# Side-chain changes in a minibinder against ribosomal RNA large subunit methyltransferase H

The target was ribosomal RNA large subunit methyltransferase H from a Pseudobdellovibrionaceae bacterium.

Target sequence: MKSVLFDYKTTKEEWFEQAVLQYSKKISHYAEFEIQSLKTMKHGRDEAALKKQYEESELFKKLSPDDYVILFEETGKALNSEEFAEQISKAENSGKKRIVYIVGGAYGVTDDIKQRSHAQISLSLMVMNHLVAETVVLEQIYRAYTIKNRIPYHNI

Starting binder sequence: MTKIYVRARDVEKDGEPLVAIKLRIIDDKGENYLSLPLTEEVKESFYENLREMAKNGVTVIIEN

Predicted starting complex, target first:
């Protein structure tokens, strides 16, 4: 099954590019996986609602009815690694063609994307840099696949 | 309150020096683990991200 993480921030941090390469390789042992950047508005415009609307518009251009959407945002359900692995299995058994992972931005997410998503999962993102939050999501995706394939990685 | 415990160890892979940075991220919702083998030249930019989080209320603890 194909999978993609859409990244709203395209900050050129080389440590994150190194992390992306490593996690993409690891996850690709189990699934077709890629990271795609979405356009975002500059933060200094001081209009959080407009930024959310723009990011939603760019995201919806990339979504299809065949997408199973997993949304990471602070009001979602807190899951342990085994529970998250079950969510991925549910997505793979849904009849959808692609899993889409969304990590919510600093201003939160719109109700429209919450309604479009099939699962809303909580991470602690308070004061966390967005690139660090995305890297944590990448680790959780990889860990979920090791659990699903009974690989002894989960307990580190 | 979010706490991040940071360990770093010098390692080699295929003759290249790397720094294996491991994070243990703890908050009221549980724990997350992160392991990043990075090149030495990008280690400082990663630590700049940790310092930014520390300025914004994250407790960052460096372990040996």
């Amino acid at each position: 099954m194909k999978s993609v993480l859409f990244d709203y921030k395209t900050t050129k941090e080389e440590w994150f590019e190194q992390a992306v390469l490593q996690y993409s390789k690891k996850i690709s042992h189990y699934a077709e996986f890629e990271i795609q950047s979405l356009k975002t508005m500059k933060h200094g415009r001081d209009e959080a609602a407009l930024k959310k609307q723009y990011e939603e518009s760019e995201l919806f251009k990339k979504l299809s009815p065949d997408d199973y959407v997993i949304l990471f945002e602070e009001t979602g359900k807190a899951l342990n690694s085994e529970e998250f692995a079950e969510q991925i299995s549910k997505a793979e058994n849904s009849g959808k063609k692609r899993i889409v992972y969304i990590v919510g931005g600093a201003y939160g997410v719109t109700d429209d994307i919450k309604q479009r998503s099939h699962a809303q999962i909580s991470l602690s993102l308070m004061v966390m840099n967005h690139l660090v939050a995305e890297t944590v999501v990448l680790e959780q995706i990889y860990r979920a696949y090791t659990i699903k394939n009974r690989i002894p990685y989960h307990n580190i | 309150m979010t706490k991040i415990y940071v360990r770093a160890r010098d390692v080699e892979k295929d003759g290249e020096p790397l720094v294996a940075i491991k994070l243990r991220i703890i908050d009221d919702k549980g724990e997350n683990y992160l392991s990043l083998p990075l090149t030495e030249e990008v280690k400082e930019s990663f630590y700049e991200n940790l310092r930014e989080m520390a300025k914004n209320g994250v407790t960052v603890i460096i372990e040996n």

All structures and binding effects described here were computed, and none was measured.

## Design 1

Four changes were made to the starting binder, the first reference: L to F at position 36 in the third strand, and F to L at 46, N to F at 49 and N to D at 56 in the first helix. The modelled interface deteriorated sharply.

No reliable binding arrangement emerged. Binder residues L36, F46 and N49 had all lain against the target's W15, while N56 only grazed target V127. Reshaping the surroundings of that tryptophan may have spoiled the fit, but no single change could be blamed.

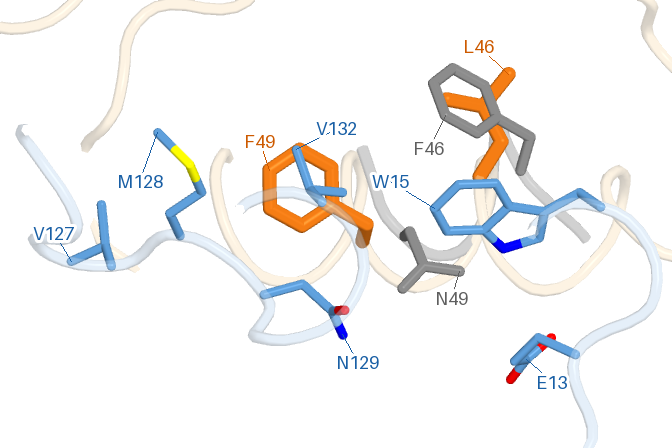
N to F at 49 and F to L at 46, overlaid on the reference pose near target W15 and N129, with old side chains gray, new ones orange and target residues blue. In every panel, a dashed line is a polar contact in that particular model; the text follows the consensus of the predictions, so the two can differ.

## Design 2

Changing P to D at position 37, in the third strand, increased predicted affinity.

Aspartate kept the backbone hydrogen bond to target Q22 but gave up proline's packing against that residue. Elsewhere, binder N49 gained a hydrogen bond to target E13. Removing the rigid proline ring may have let the binder settle differently, although the local contacts did not explain the gain. This design became the reference.

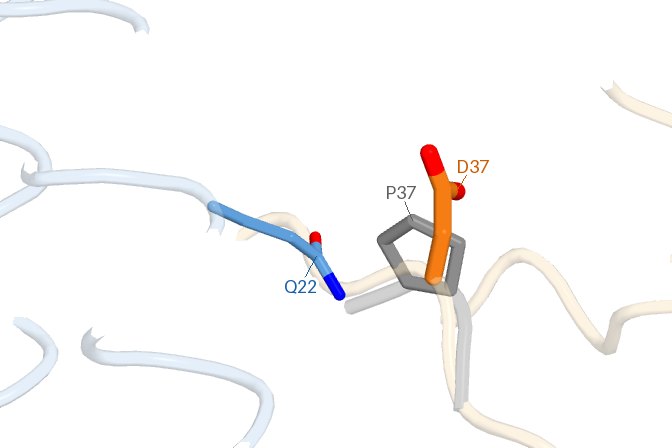
P to D at position 37, beside target Q22.

## Design 3

With L changed to Q at position 36, the modelled interaction got much weaker.

Leucine had rested against target W15 and A19. Glutamine still reached A19, but exchanged the packing with W15 for a hydrogen bond to its backbone. The bonds from binder K29 to target S122 and from binder N49 to target E13 also disappeared. A polar amide was probably a poor substitute for hydrocarbon on this nonpolar patch, so leucine stayed.

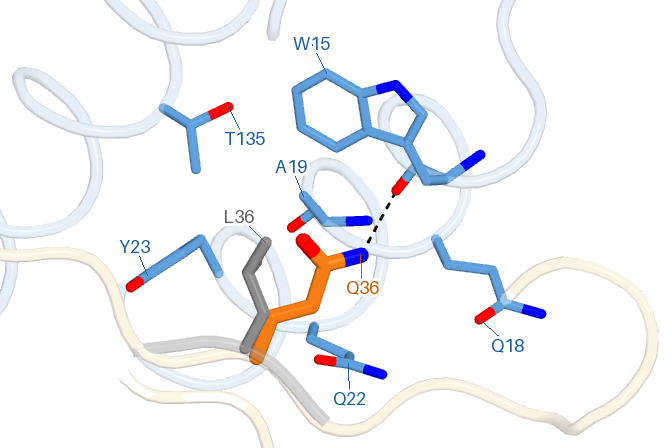
L to Q at position 36, among target W15, A19, Y23 and T135.

## Design 4

The third strand received S to F at position 35 and D to K at 37, and the helix received S to V at 45 and M to Q at 53. Predicted affinity decreased steeply.

The binder could not be placed with confidence. In the reference, the backbones of its S35 and D37 had bonded to target Y23 and Q22, M53 had met target M128 and V132, and S45 had made only glancing contact. Added bulk, a reversed charge or the loss of a nonpolar side chain could each have contributed.

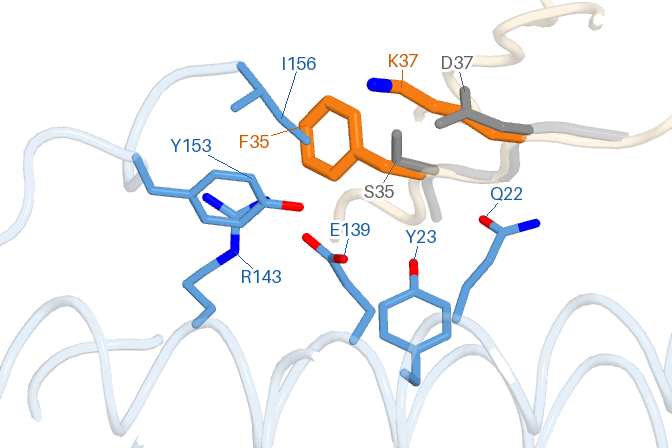
S to F at 35 and D to K at 37, overlaid on the reference pose near target Q22, Y23 and E139.

## Design 5

This design combined L to F at position 36, V to I at 42, F to R at 46 and N to S at 49. The set was predicted to weaken binding greatly.

All four original residues had touched target W15, and N49 had also hydrogen-bonded to target E13 and N129. The variant had no dependable pose. As in design 1, the cluster around the tryptophan may have been disrupted, here with a charge replacing an aromatic ring, but the individual effects could not be separated.

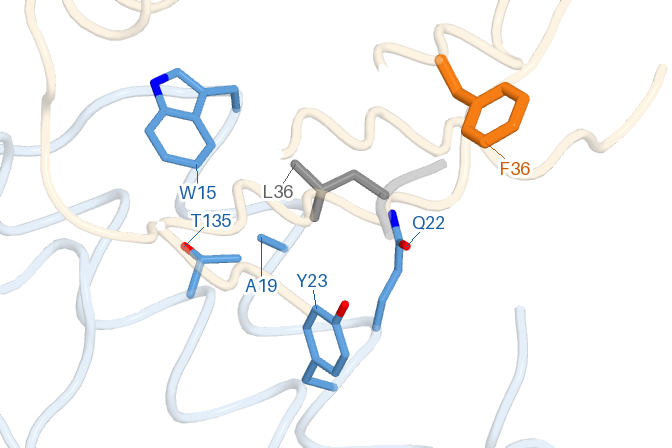
L to F at position 36, overlaid on the reference pose near target W15, A19 and Y23.

## Design 6

Two changes in the third strand, N to Q at position 32 and S to G at 35, left predicted affinity essentially unchanged.

The longer amide at 32 stayed against target V136 and added a hydrogen bond to target Q140. Glycine preserved the bond to target Y23, which ran through the binder's backbone and needed no side chain. An extra hydrogen bond thus did not guarantee a net gain, and neither change was kept.

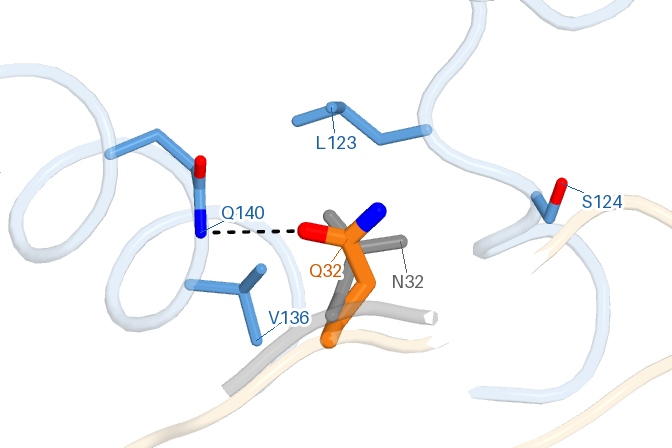
N to Q at position 32, near target V136 and Q140.

## Design 7

At position 38, in the third strand, L was changed to K. The modelled interface deteriorated severely.

Leucine had nestled against target W15 and Q18, whereas the lysine variant found no convincing placement. Lysine is flexible and its charged tip prefers water, so it probably could not reproduce the compact, nonpolar fit of leucine. The change was discarded.

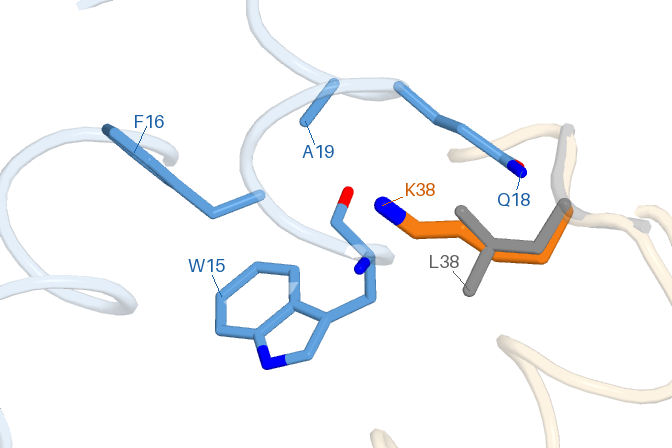
L to K at position 38, overlaid on the reference pose beside target W15 and Q18.

## Design 8

G to Q at position 30, in a loop, was paired with L to I at 34, in the third strand. The modelled interaction got much stronger.

Glycine had made no lasting contact. Glutamine reached the target's loop residues A78 and S122, hydrogen-bonding to both the backbone and side chain of the serine. At 34, contact moved from target Y23 and T135 to T135 and V136. Binder Y33, L36 and T39 also gained packing with target R143, T135 and Q18, respectively.

The new loop contacts and isoleucine's preference for strands were both plausible contributors, but neither change was tried alone. Both entered the reference.

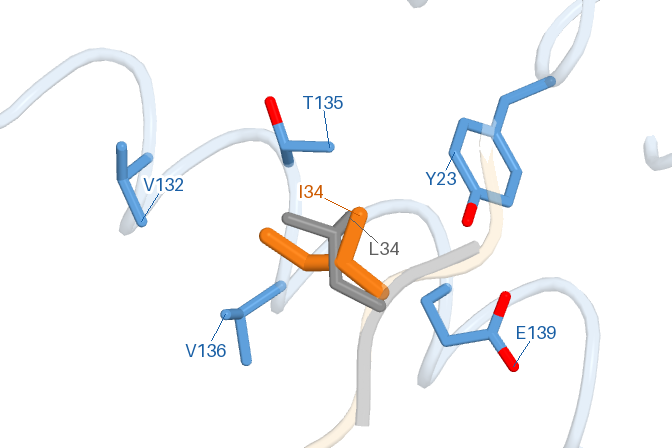
L to I at position 34, near target Y23, T135 and V136.

## Design 9

The changes were E to V at position 31, S to D at 35 and L to I at 36 in the third strand, plus V to N at 42 in the helix. Together they were predicted to strengthen binding.

Binder N42 retained valine's contacts with target E14 and W15 and formed a hydrogen bond to target Q18. Binder D37 gained a backbone bond to Q18 too, while T39 lost its packing and side-chain bond there. I36 kept target A19 and Y23 but no longer met W15 or T135. D35 preserved the backbone bond to Y23, V31 merely brushed target Q140, and binder Y33 gained contact with target E139.

The rearranged bonding around Q18 may have helped, though credit belonged to the set as a whole. All four changes were carried forward.

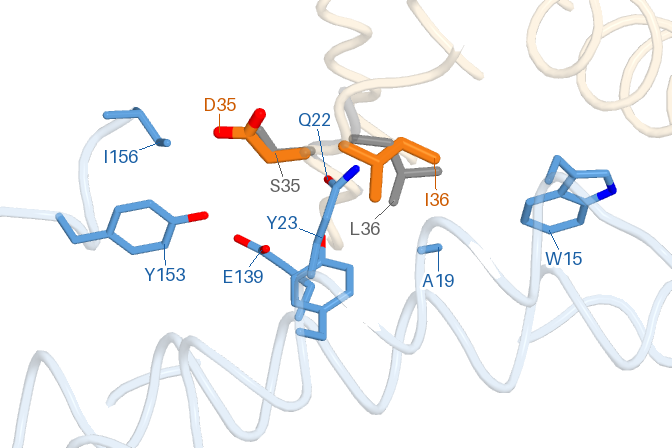
L to I at 36 and S to D at 35, near target A19, Q22, Y23 and E139.

## Design 10

Predicted affinity decreased strongly when I was changed to Q at position 36.

Glutamine held on to target A19 but lost Y23, and binder M53 lost contact with target N129. Glutamine had now fared poorly in place of both leucine and isoleucine, which suggested that this position needed an aliphatic side chain. The reference kept I36.

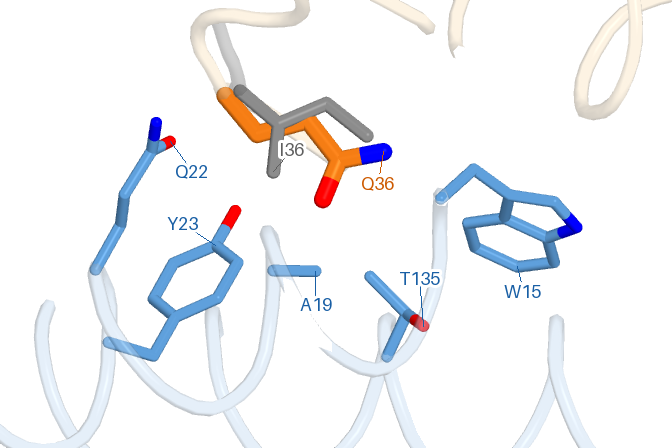
I to Q at position 36, near target A19 and Y23.

## Design 11

A single change, D to Y at position 35, made the modelled interaction far weaker.

The binder shifted, and the backbone bond to target Y23 gave way to faint contact with target E139 and R143. Binder Y33 lost its hold on those two residues, and binder D27 lost its hydrogen bond to target S124. Since serine, glycine and aspartate had all supported the backbone bond, the ring was probably too large for that arrangement.

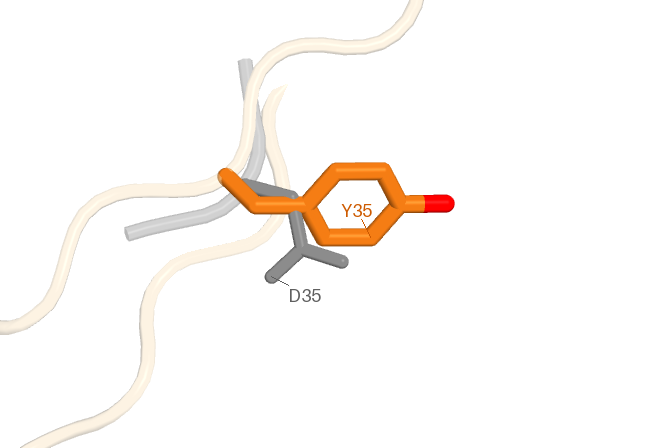
D to Y at position 35, with the reference binder overlaid on the variant's pose.

## Design 12

Four changes ran along the third strand and the following loop: I to M at position 34, D to L at 37, L to V at 38 and T to N at 39. The modelled interface deteriorated markedly.

Methionine kept target T135 but lost V136. Binder residues 37 and 39 both lost their backbone bonds to target Q18, although 37 still bonded to Q22. V38 retained leucine's partners, while binder I36 lost target Y23. These scattered losses suggested a loosened strand without singling out one cause.

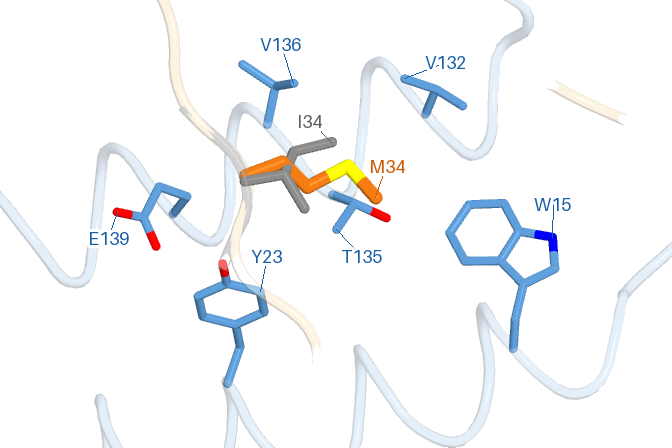
I to M at position 34, near target T135 and V136.

## Design 13

Changing F to V at position 46, in the helix, was predicted to weaken binding substantially.

Phenylalanine had lain against target W15, and with valine no trustworthy complex was obtained. The shorter side chain probably could not reach the tryptophan as well, and its branching near the backbone is also less suited to a helix. F46 remained in the reference.

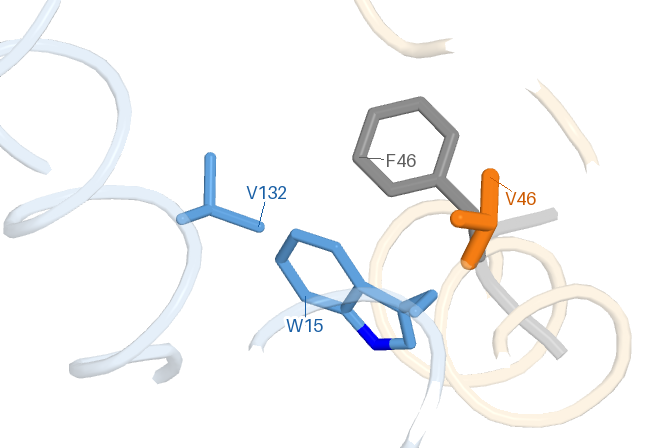
F to V at position 46, overlaid on the reference pose near target W15 and V132.

## Design 14

L was changed to H at position 38, and predicted affinity decreased by a wide margin.

Histidine lost leucine's contact with target W15 and only skimmed Q18 and Q22. The binder moved, giving its I34 and I36 new contacts but costing Y33 its packing with target E139 and R143, and D35 its backbone bond to target Y23. Together with the lysine result, this suggested that polar side chains were ill suited to position 38.

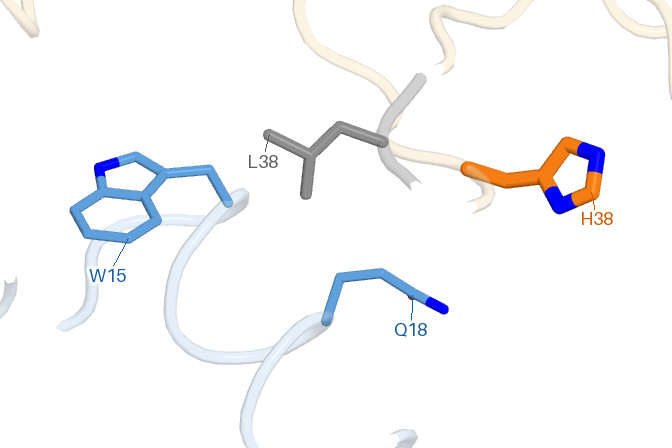
L to H at position 38, beside target W15 and Q18.

## Design 15

This design carried K to Y at position 29 in a loop, V to A at 31 and Y to T at 33 in the third strand, and F to Y at 46 in the helix. The modelled interaction got considerably weaker.

The binder's position became uncertain. Previously its K29 had touched target A78, Y33 had lain across target E139 and R143, and F46 had met target W15, while V31 made little contact. Losing the ring at 33 or adding a hydroxyl at 46 could have been costly, but neither was examined separately.

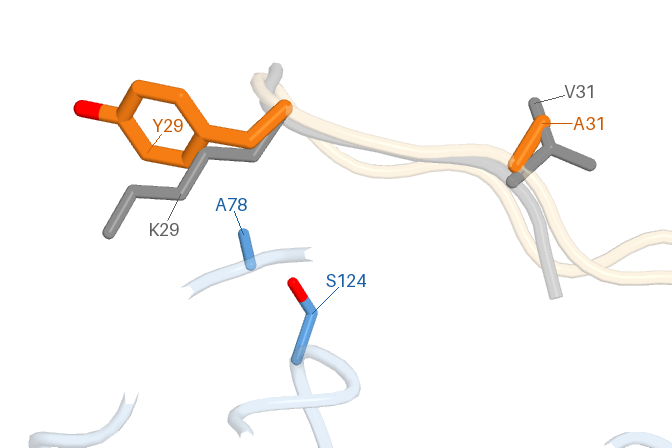
K to Y at 29 and V to A at 31, overlaid on the reference pose near target A78 and S124.

## Design 16

With D changed to W at position 35, the modelled interface deteriorated greatly.

The binder was displaced, the backbone bond to target Y23 vanished, and tryptophan found no stable partner. As with tyrosine here, binder D27 lost target S124 and binder Y33 lost target E139 and R143. The repeated pattern supported the inference that position 35 had no room for a large ring.

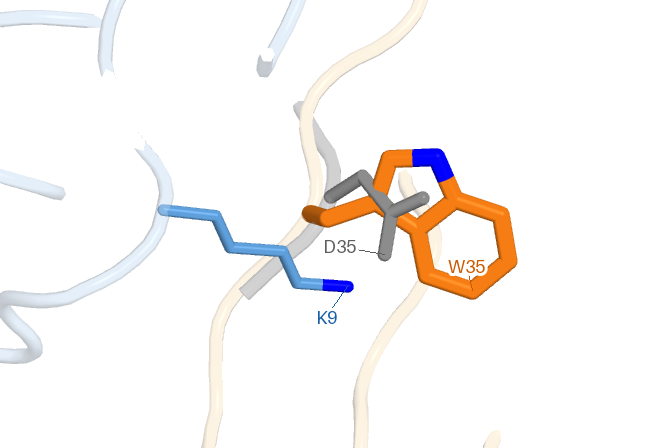
D to W at position 35, with the reference binder overlaid on the variant's pose and target K9 shown.

## Design 17

The change of I to Y at position 34 brought a large decrease in predicted affinity.

Isoleucine had fitted against T135 and V136 on a target helix, whereas the tyrosine variant had no well-defined pose. Leucine and isoleucine had both been accommodated here, so the longer, rigid ring with its polar tip probably did not fit. The change was not kept.

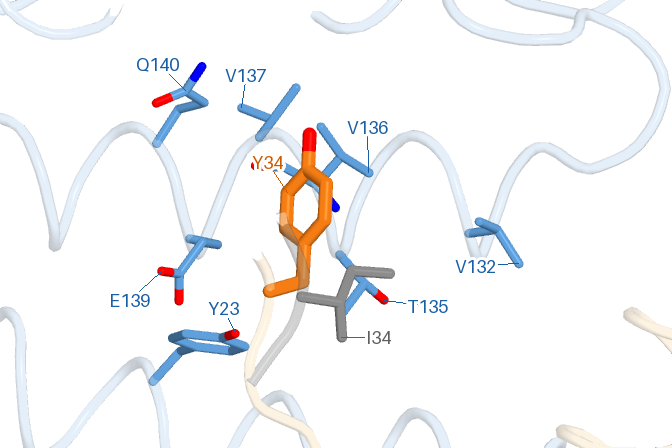
I to Y at position 34, overlaid on the reference pose near target Y23, T135, V136 and E139.

## What the predictions favored

Design 9 was the best overall, with a confidently modelled interface and much higher predicted affinity than the starting binder. It carried Q30, V31, I34, D35, I36, D37 and N42 as its changes.

Final binder sequence: MTKIYVRARDVEKDGEPLVAIKLRIIDDKQVNYIDIDLTEENKESFYENLREMAKNGVTVIIEN

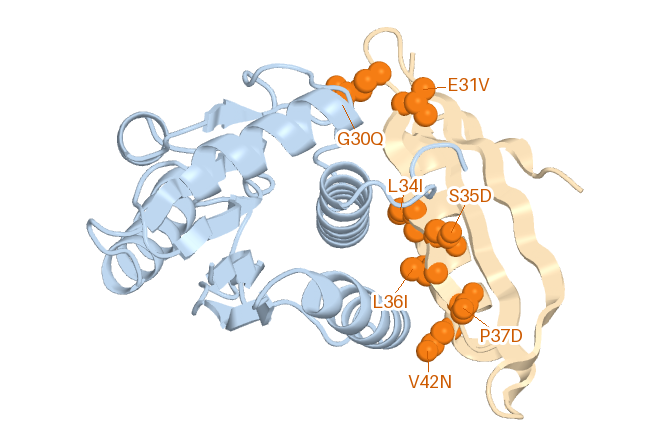
The final complex, with the target pale blue, the binder pale orange and side chains that differ from the start shown as orange spheres.

The predictions favored a binder strand with aliphatic side chains against the target's helices: isoleucine at 34 for T135 and V136, isoleucine or leucine at 36 for A19 and Y23, and leucine at 38 for W15 and Q18. Phenylalanine at binder position 46 was also favored against W15. These positions had the clearest support from single changes.

The binder's backbone at 35, 37 and 39 supplied hydrogen bonds to target Y23, Q22 and Q18. This arrangement went with a small residue at 35, and aspartate was preferred to proline at 37.

Further contacts came from binder D27 with target S124, N32 with Q140, Y33 with E139 and R143, N42 with Q18, N49 with N129, and M53 with V132. Their individual value was not isolated, and the loop contacts that Q30 made in design 8 were not among the final model's main ones.

The predictions argued against polar side chains at binder positions 36 and 38, large rings at 34 and 35, and shrinking F46 to valine. Above all, they favored keeping the close nonpolar fit around the target's W15 and the neighboring helical surface.